Nanobody variants against a bacterial phosphoribosyltransferase

The starting design was a nanobody that sat with all three CDRs against a bacterial phosphoribosyltransferase. All structures and binding outcomes described here were computed, and none was measured.

Target sequence: MDIERIKLFKDRKEAGIKLANILSKYKSQENILILALPRGGVPVAFEVAKSLKTTLDVFITRKLRFPDNPELAVGALAENGEIFLNKDLIDYCPDNYLEEETSFQKEEIKRRQILYRDGKGLPSFIGKDVILIDDGIATGATMIATIHALRASGIKKLIIALPVAPPGIVKELNKLADELVIIYTPSPFLAVGEHYQDFRQVSDDEVKEYLEEAKTIDQFHKEVRL

Starting nanobody: QVQLVESGGALVQPGGSLRLSCAASGFTSGSIAWRWYRQAPGKEREWVAGIVVGSTYTKYEDSVKGRFTISRDDARNTVYLQMNSLKPEDTAVYYCAKVVLITFLLNYIYWGQGTQVTVSS

A model of the two together, with the target as the first chain:
Amino acid sequence: MDIERIKLFKDRKEAGIKLANILSKYKSQENILILALPRGGVPVAFEVAKSLKTTLDVFITRKLRFPDNPELAVGALAENGEIFLNKDLIDYCPDNYLEEETSFQKEEIKRRQILYRDGKGLPSFIGKDVILIDDGIATGATMIATIHALRASGIKKLIIALPVAPPGIVKELNKLADELVIIYTPSPFLAVGEHYQDFRQVSDDEVKEYLEEAKTIDQFHKEVRL
Amino acid sequence: QVQLVESGGALVQPGGSLRLSCAASGFTSGSIAWRWYRQAPGKEREWVAGIVVGSTYTKYEDSVKGRFTISRDDARNTVYLQMNSLKPEDTAVYYCAKVVLITFLLNYIYWGQGTQVTVSS
Repeated sequence: MDIERIKLFKDRKEAGIKLANILSKYKSQENILILALPRGGVPVAFEVAKSLKTTLDVFITRKLRFPDNPELAVGALAENGEIFLNKDLIDYCPDNYLEEETSFQKEEIKRRQILYRDGKGLPSFIGKDVILIDDGIATGATMIATIHALRASGIKKLIIALPVAPPGIVKELNKLADELVIIYTPSPFLAVGEHYQDFRQVSDDEVKEYLEEAKTIDQFHKEVRL
Repeated sequence: QVQLVESGGALVQPGGSLRLSCAASGFTSGSIAWRWYRQAPGKEREWVAGIVVGSTYTKYEDSVKGRFTISRDDARNTVYLQMNSLKPEDTAVYYCAKVVLITFLLNYIYWGQGTQVTVSS
């Protein structure tokens, strides 16, 4: 295998710029909402929202972790209150564990809602064409939970847009989305970060900065149209 | 190219012991659990025991609890079923299974070919 083909992007900015070029048909459409999965999805989605001159927001979804193996998701909790459980794992959890883990992740969701939105709630998704973005996925726990939560929220159309994902997930994502855009599906697939040269952790402050900058840019474009 | 191969099935007397093994090959990622199932003649396949990958958590069907022990050897990519205090009711073809997460909330079960356990005097 060619080691140079493993690193597919310099950083999340490059991934976002490339993704935006593929999504150019959505430029300047008022019904489009770009949703990022925080934190890593935000720099990617920012470049898309900037290029397409569209609104950027986040959607907060948390894994419900298995007790002895935090890499393993027993479920996911979406910020709209939807909970999704893997029935093949839930029966192995100790008594009361799921209740405790759910409560913990609800508090983390609240913390992020306050931090990223100044306590404002989710916007209405009714009738929107949503482009849902992350920096990549492996098993898709937060992505798939978010898809189901959005479908329950009255969206018109769902576009999933990703820089990188494993080939084996493509079929299942196509079933869930109205349109699927993935730049690369490397084989073998490594962890998402192994396909980026620079994959440093995105901080809460950086998320806030991207969201504020996107809001300023969006307001400018709306005022110029008048 | 995924494969599960059971071994260790035999004829034993009531009260005896057997250890079943199941070796896996061709699995690249996504394994979340190993399970043992069994199927007696004329009956439906039933779950017997399970162990979660990367964890100490196990679960057993009530009729085997305290008699059977599931374990795994990650270096050999092998799961075991230690069966003690065997009864004629334990007579069945025993199947190894591996639960693989394809994507979140979508699991697939891969099956072995089975190994015959017969408990009779």

Numbering runs sequentially along each chain and follows no antibody scheme. CDR1 and CDR2 lay over target loops bearing Phe66, Asp68, Leu89 and Tyr92, with binder Arg35 forming a salt bridge to target Asp88. CDR3 reached between the target's strands and helices, placing its Phe104 against target Gly75, Ala76, Phe84, Ala141 and Ile144. Each variant was built on, and compared with, the best design so far, called the template.

1. Phe104Asn, in CDR3, made predicted binding much weaker. The phenylalanine had filled a hydrophobic pocket while its backbone hydrogen-bonded to that of target Thr139. With asparagine, the nanobody could not be placed reliably, probably because so short and polar a side chain could not replace the ring's packing.

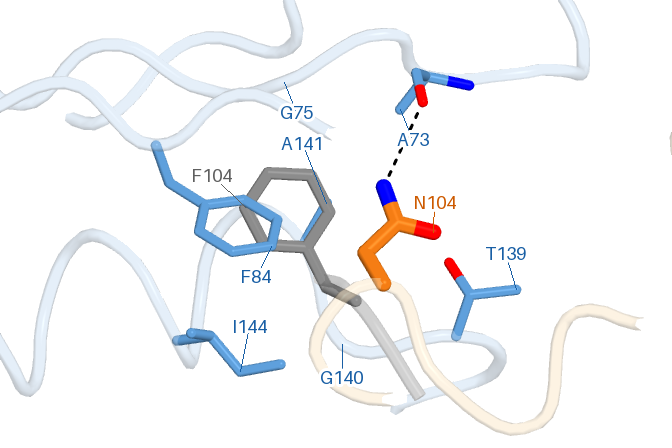
Phe104Asn, with the old side chain in gray, the new in orange, and target residues including Phe84, Ala141 and Ile144 in blue. Throughout, dashed lines are the polar contacts of just the one model drawn; the discussion ignores those that don't recur across predictions.

2. Thr103Val, one residue earlier, was predicted to bind better and became the template. Threonine had hydrogen-bonded to the backbone of target Thr139 and rested against Ile169 and Glu172. Valine gave up that bond, kept the packing and also reached target Ile144. A methyl apparently suited the space between two isoleucines better than a hydroxyl.

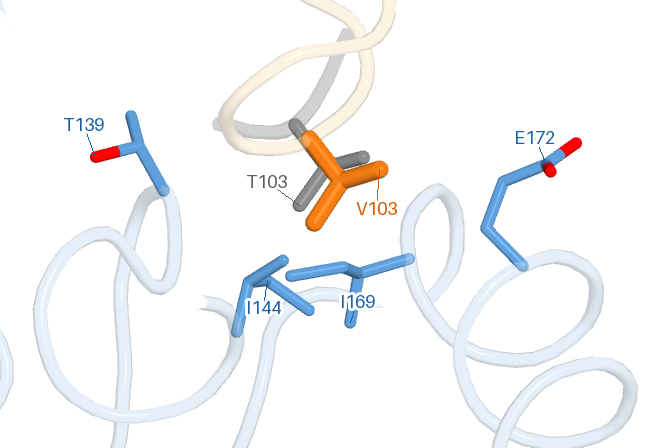
Thr103Val with target Thr139, Ile144, Ile169 and Glu172.

3. Gly50Pro, in CDR2, weakened predicted binding. Glycine had only grazed target Tyr92, whereas proline packed against it, and binder Arg35 gained hydrogen bonds to that tyrosine and the target's Asp88 backbone. However, binder Val52 lost target Leu89 and Tyr92, and binder Ser55 lost its hydrogen bond to target Asp68. The proline seemed to have unsettled the rest of the loop.

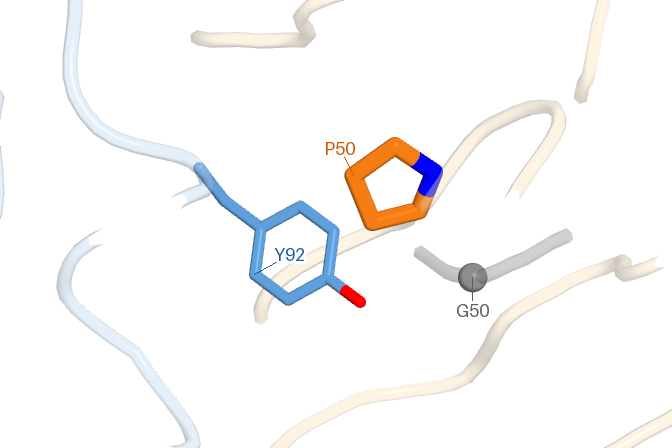
Gly50Pro beside target Tyr92.

4. Val52Tyr/Phe104Val, spanning CDR2 and CDR3, was predicted to bind much worse. Val52 had nestled among target Phe66, Leu89 and Tyr92, where tyrosine may have been too bulky, while valine probably underfilled the Phe104 pocket. No dependable pose emerged, and the two effects could not be separated.

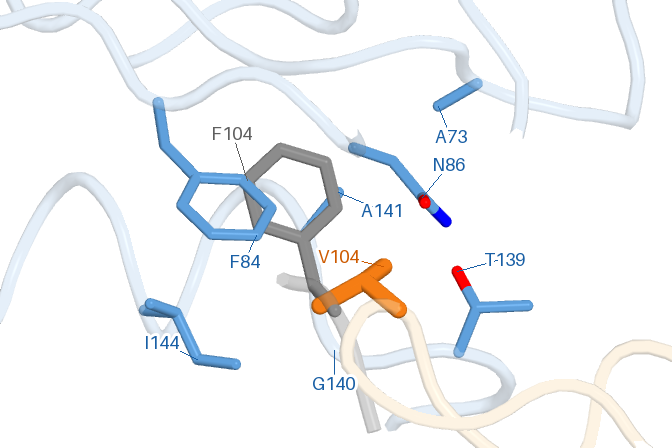
Phe104Val with target residues including Phe84, Thr139 and Ile144.

5. With Phe104Thr, predicted binding was again much weaker. Threonine kept the backbone bond to target Thr139 and added hydrogen bonds to the main chain of Thr139, Gly140 and Ala141. It still touched target Ala141 and Ile144, but no longer Gly75, Ala76 or Phe84. Extra polar bonds apparently could not pay for leaving the strand side of the pocket empty.

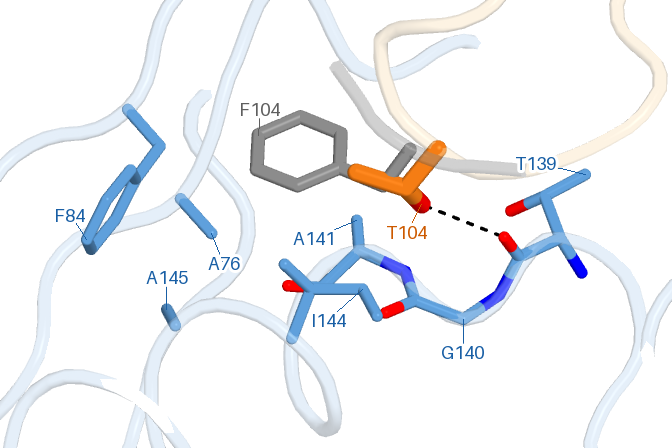
Phe104Thr among target residues including Phe84, Thr139, Gly140 and Ala141.

6. The CDR2 pair Ile51Asp/Lys59Thr was predicted to bind worse. Position 51 remained at the fringe of target Tyr92, threonine packed against that ring as lysine had, and binder Arg35 gained a bond to the target's Asp88 backbone. These contacts did not explain the loss. Position 51 usually faces a nanobody's core, where a charge would be costly, but neither substitution was tested alone.

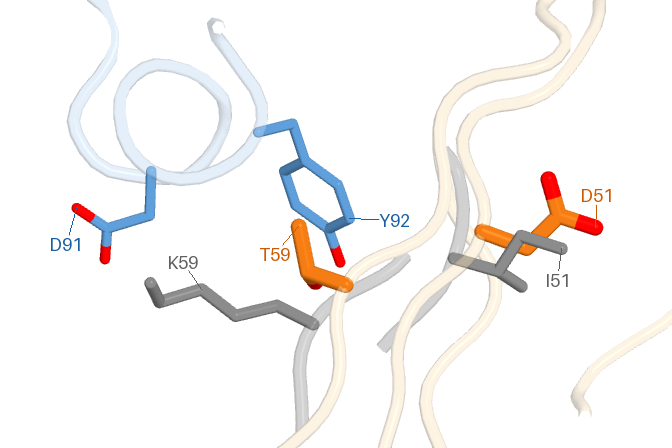
Ile51Asp/Lys59Thr with target Asp91 and Tyr92.

7. Tyr108Glu, late in CDR3, strengthened predicted binding and was carried forward with Val103. Neither side chain touched the target consistently, so direct contacts offered no explanation. An effect on loop conformation or overall charge was possible.

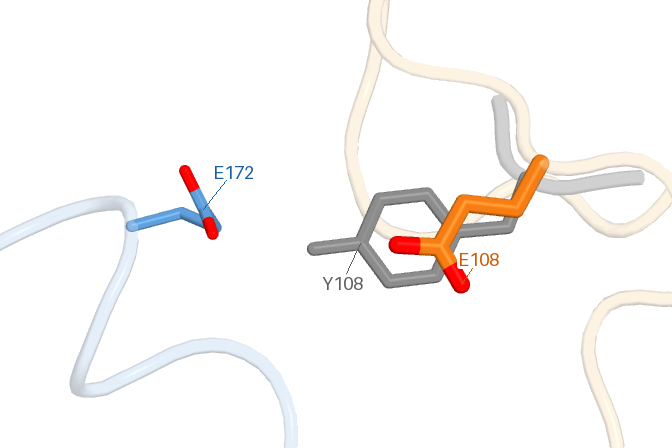
Tyr108Glu shown with target Glu172.

8. Gly50Tyr gave much weaker predicted binding. The new ring packed against target Tyr92, which glycine had hardly reached, but CDR2 lost other contacts: Val52 with target Leu89, Ser55 with target Phe66, and the Thr56 backbone bond to target Asp68. As with proline, added bulk appeared to displace the loop.

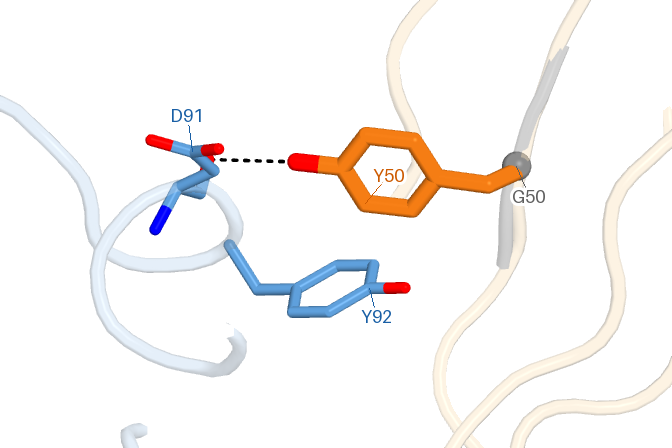
Gly50Tyr with target Asp91 and Tyr92, the old binder overlaid on the new pose.

9. Gly50Leu was also predicted to bind much worse, and no reliable complex was obtained. Cyclic, aromatic and branched side chains had now all fared worse than glycine, suggesting that there was little room beside target Tyr92.

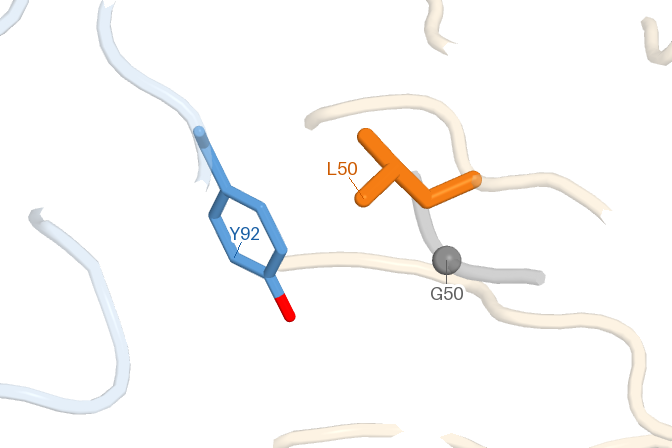
Gly50Leu next to target Tyr92.

10. Predicted binding was much weaker for Ser55Lys/Leu106Gly. In CDR2, serine had touched target Phe66 and hydrogen-bonded to Asp68; lysine merely lay against the aspartate, without a salt bridge. Binder Thr56 lost its bonds to that aspartate too, although binder Tyr57 gained one. In CDR3, glycine removed the leucine's packing against target Glu172. Either change could have been responsible.

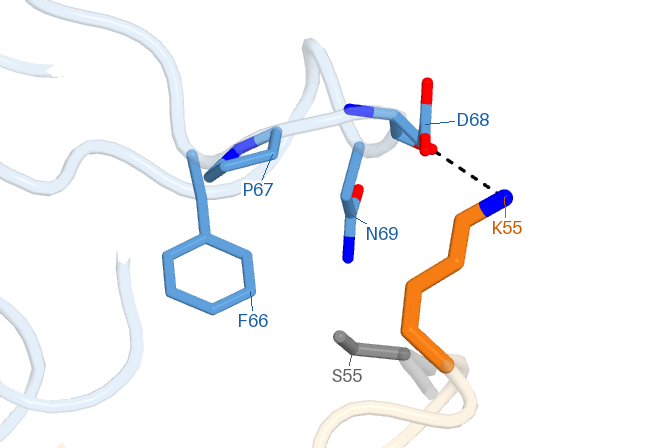
Ser55Lys with target Phe66, Pro67, Asp68 and Asn69.

11. Thr58Arg, in CDR2, left predicted binding essentially unchanged, and the template kept threonine. Both residues only skimmed target Tyr92, consistent with a side chain pointing mostly away from the interface.

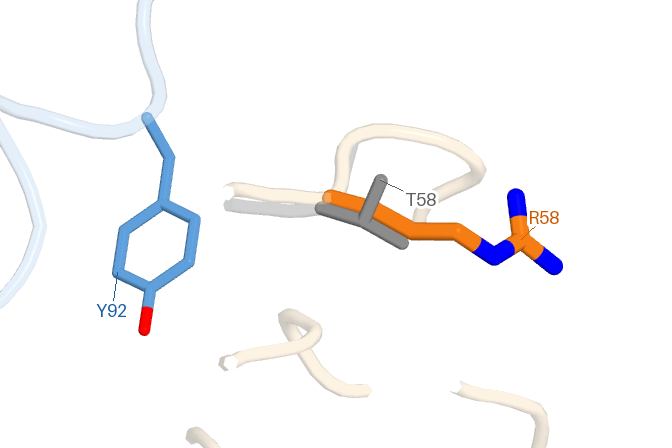
Thr58Arg and target Tyr92.

12. Ala33Val/Leu101Glu was predicted to bind better, and both substitutions entered the template. In CDR1, valine reached target Tyr92, where alanine had made no lasting contact. In CDR3, glutamate traded leucine's packing against target Thr139 for a hydrogen bond to Asn86. Binder Phe104 and Asn107 lost packing against target Gly140 and Asp88, respectively. The gain could have come from the new nonpolar contact, the new bond or both.

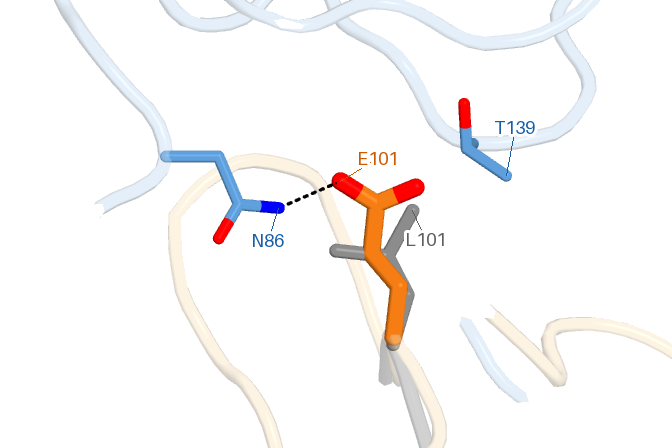
Leu101Glu with target Asn86 and Thr139.

13. Thr58Ser made no appreciable difference to predicted binding and was not kept. Serine stayed as marginal to target Tyr92 as threonine had been, while binder Glu101 picked up a contact with target Thr139. Position 58 thus tolerated both a longer and a smaller side chain.

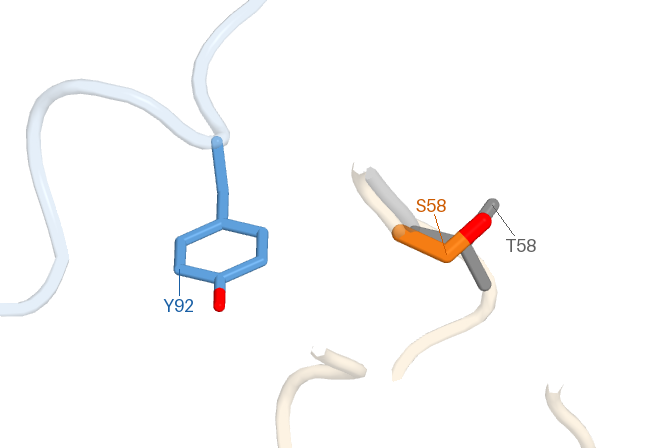
Thr58Ser alongside target Tyr92.

14. Arg35Lys/Phe104Leu weakened predicted binding. Lysine preserved the CDR1 salt bridge to target Asp88. Leucine settled against the target helix at Ala141, Ile144 and Ala145, but lost the ring's strand contacts and the backbone bond to Thr139. Binder Ser55 also left target Phe66. Hydrophobicity alone seemed insufficient at 104, though the lysine may have contributed.

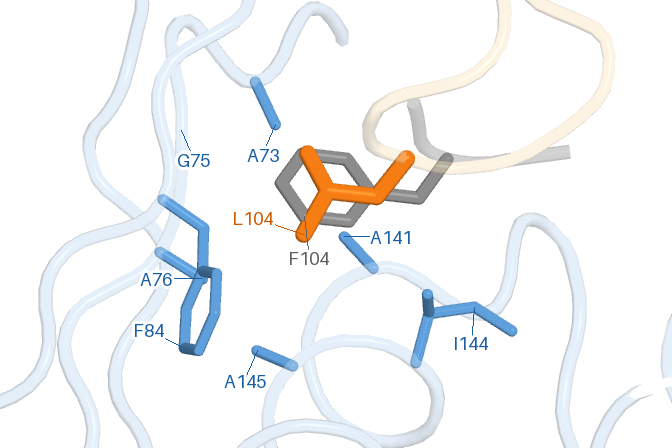
Phe104Leu with target residues including Phe84, Ala141, Ile144 and Ala145.

15. Thr56Lys/Phe104Gln was predicted to bind worse. Lysine kept the backbone bond to target Asp68 but lost the one made by threonine's hydroxyl. Glutamine retained the backbone bond to target Thr139 and reached the main chain of Glu71, yet gave up most of the ring's packing, and the neighboring CDR3 residues shifted their contacts. Both substitutions removed interactions, so neither could be singled out.

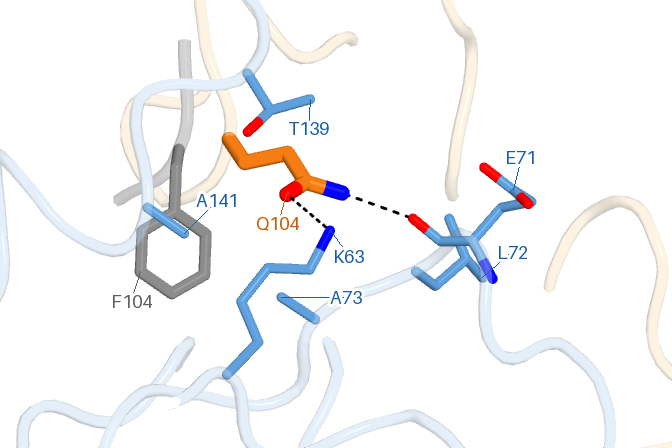
Phe104Gln with target residues including Glu71, Thr139 and Ala141, the old binder overlaid on the new pose.

16. With Val52Asn, predicted binding was much weaker. Valine had bridged target Phe66, Leu89 and Tyr92, whereas asparagine touched only Phe66. Binder Ser55 and Thr56 also lost hydrogen bonds to target Asp68. An amide probably fitted this hydrophobic patch poorly, loosening the adjoining stretch of CDR2.

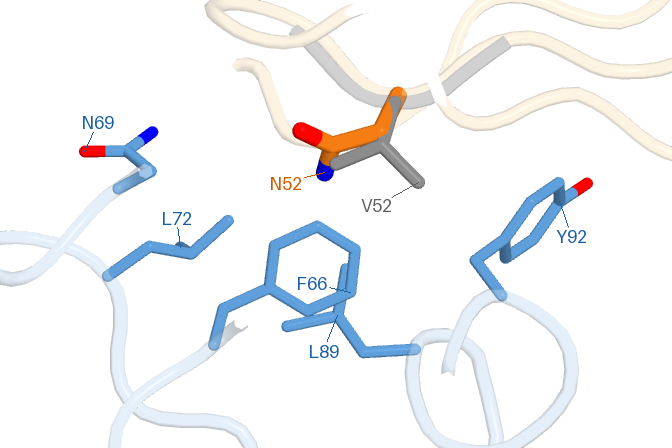
Val52Asn with target residues including Phe66, Leu89 and Tyr92.

The best design overall was variant 12, carrying Ala33Val/Leu101Glu/Thr103Val/Tyr108Glu. It was predicted to bind much better than the start, and its interface was modelled with confidence.

Final nanobody: QVQLVESGGALVQPGGSLRLSCAASGFTSGSIVWRWYRQAPGKEREWVAGIVVGSTYTKYEDSVKGRFTISRDDARNTVYLQMNSLKPEDTAVYYCAKVVEIVFLLNEIYWGQGTQVTVSS

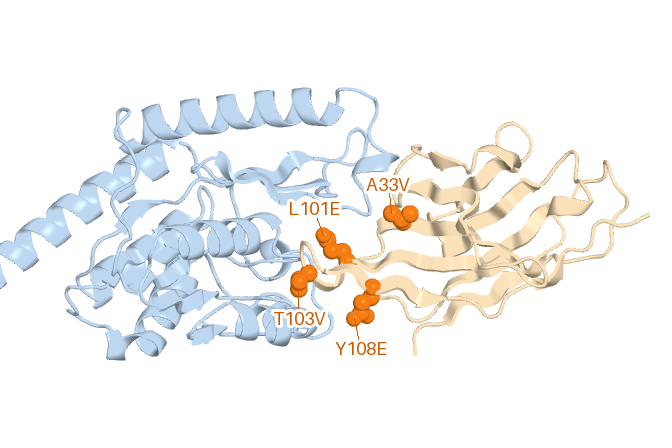
The final complex, with the target in pale blue, the binder in pale orange and the side chains that differ from the start as orange spheres.

The predictions favored a binder with two hydrophobic anchors. One was Phe104, whose ring spanned the pocket from target Phe84 to Ile144, helped by a nonpolar valine at 103. The other was a compact Val52 among target Phe66, Leu89 and Tyr92, with glycine kept at binder position 50. Around these, the best design held target Asp68 with the small hydroxyl residues Ser55 and Thr56, target Asp88 with Arg35, and target Glu172 with Leu106. Binder Val33 and Glu101 were favored as a pair, and Glu108 for reasons that remained unclear, while position 58 was permissive.

The changes to avoid, on these predictions, were added bulk at 50, a polar residue at 52, and smaller or polar residues at 104. Lysine at 55 or 56, aspartate at 51 and glycine at 106 were also suspect, though seen only in paired substitutions. New contacts did not help when they came at the cost of an anchor's main packing.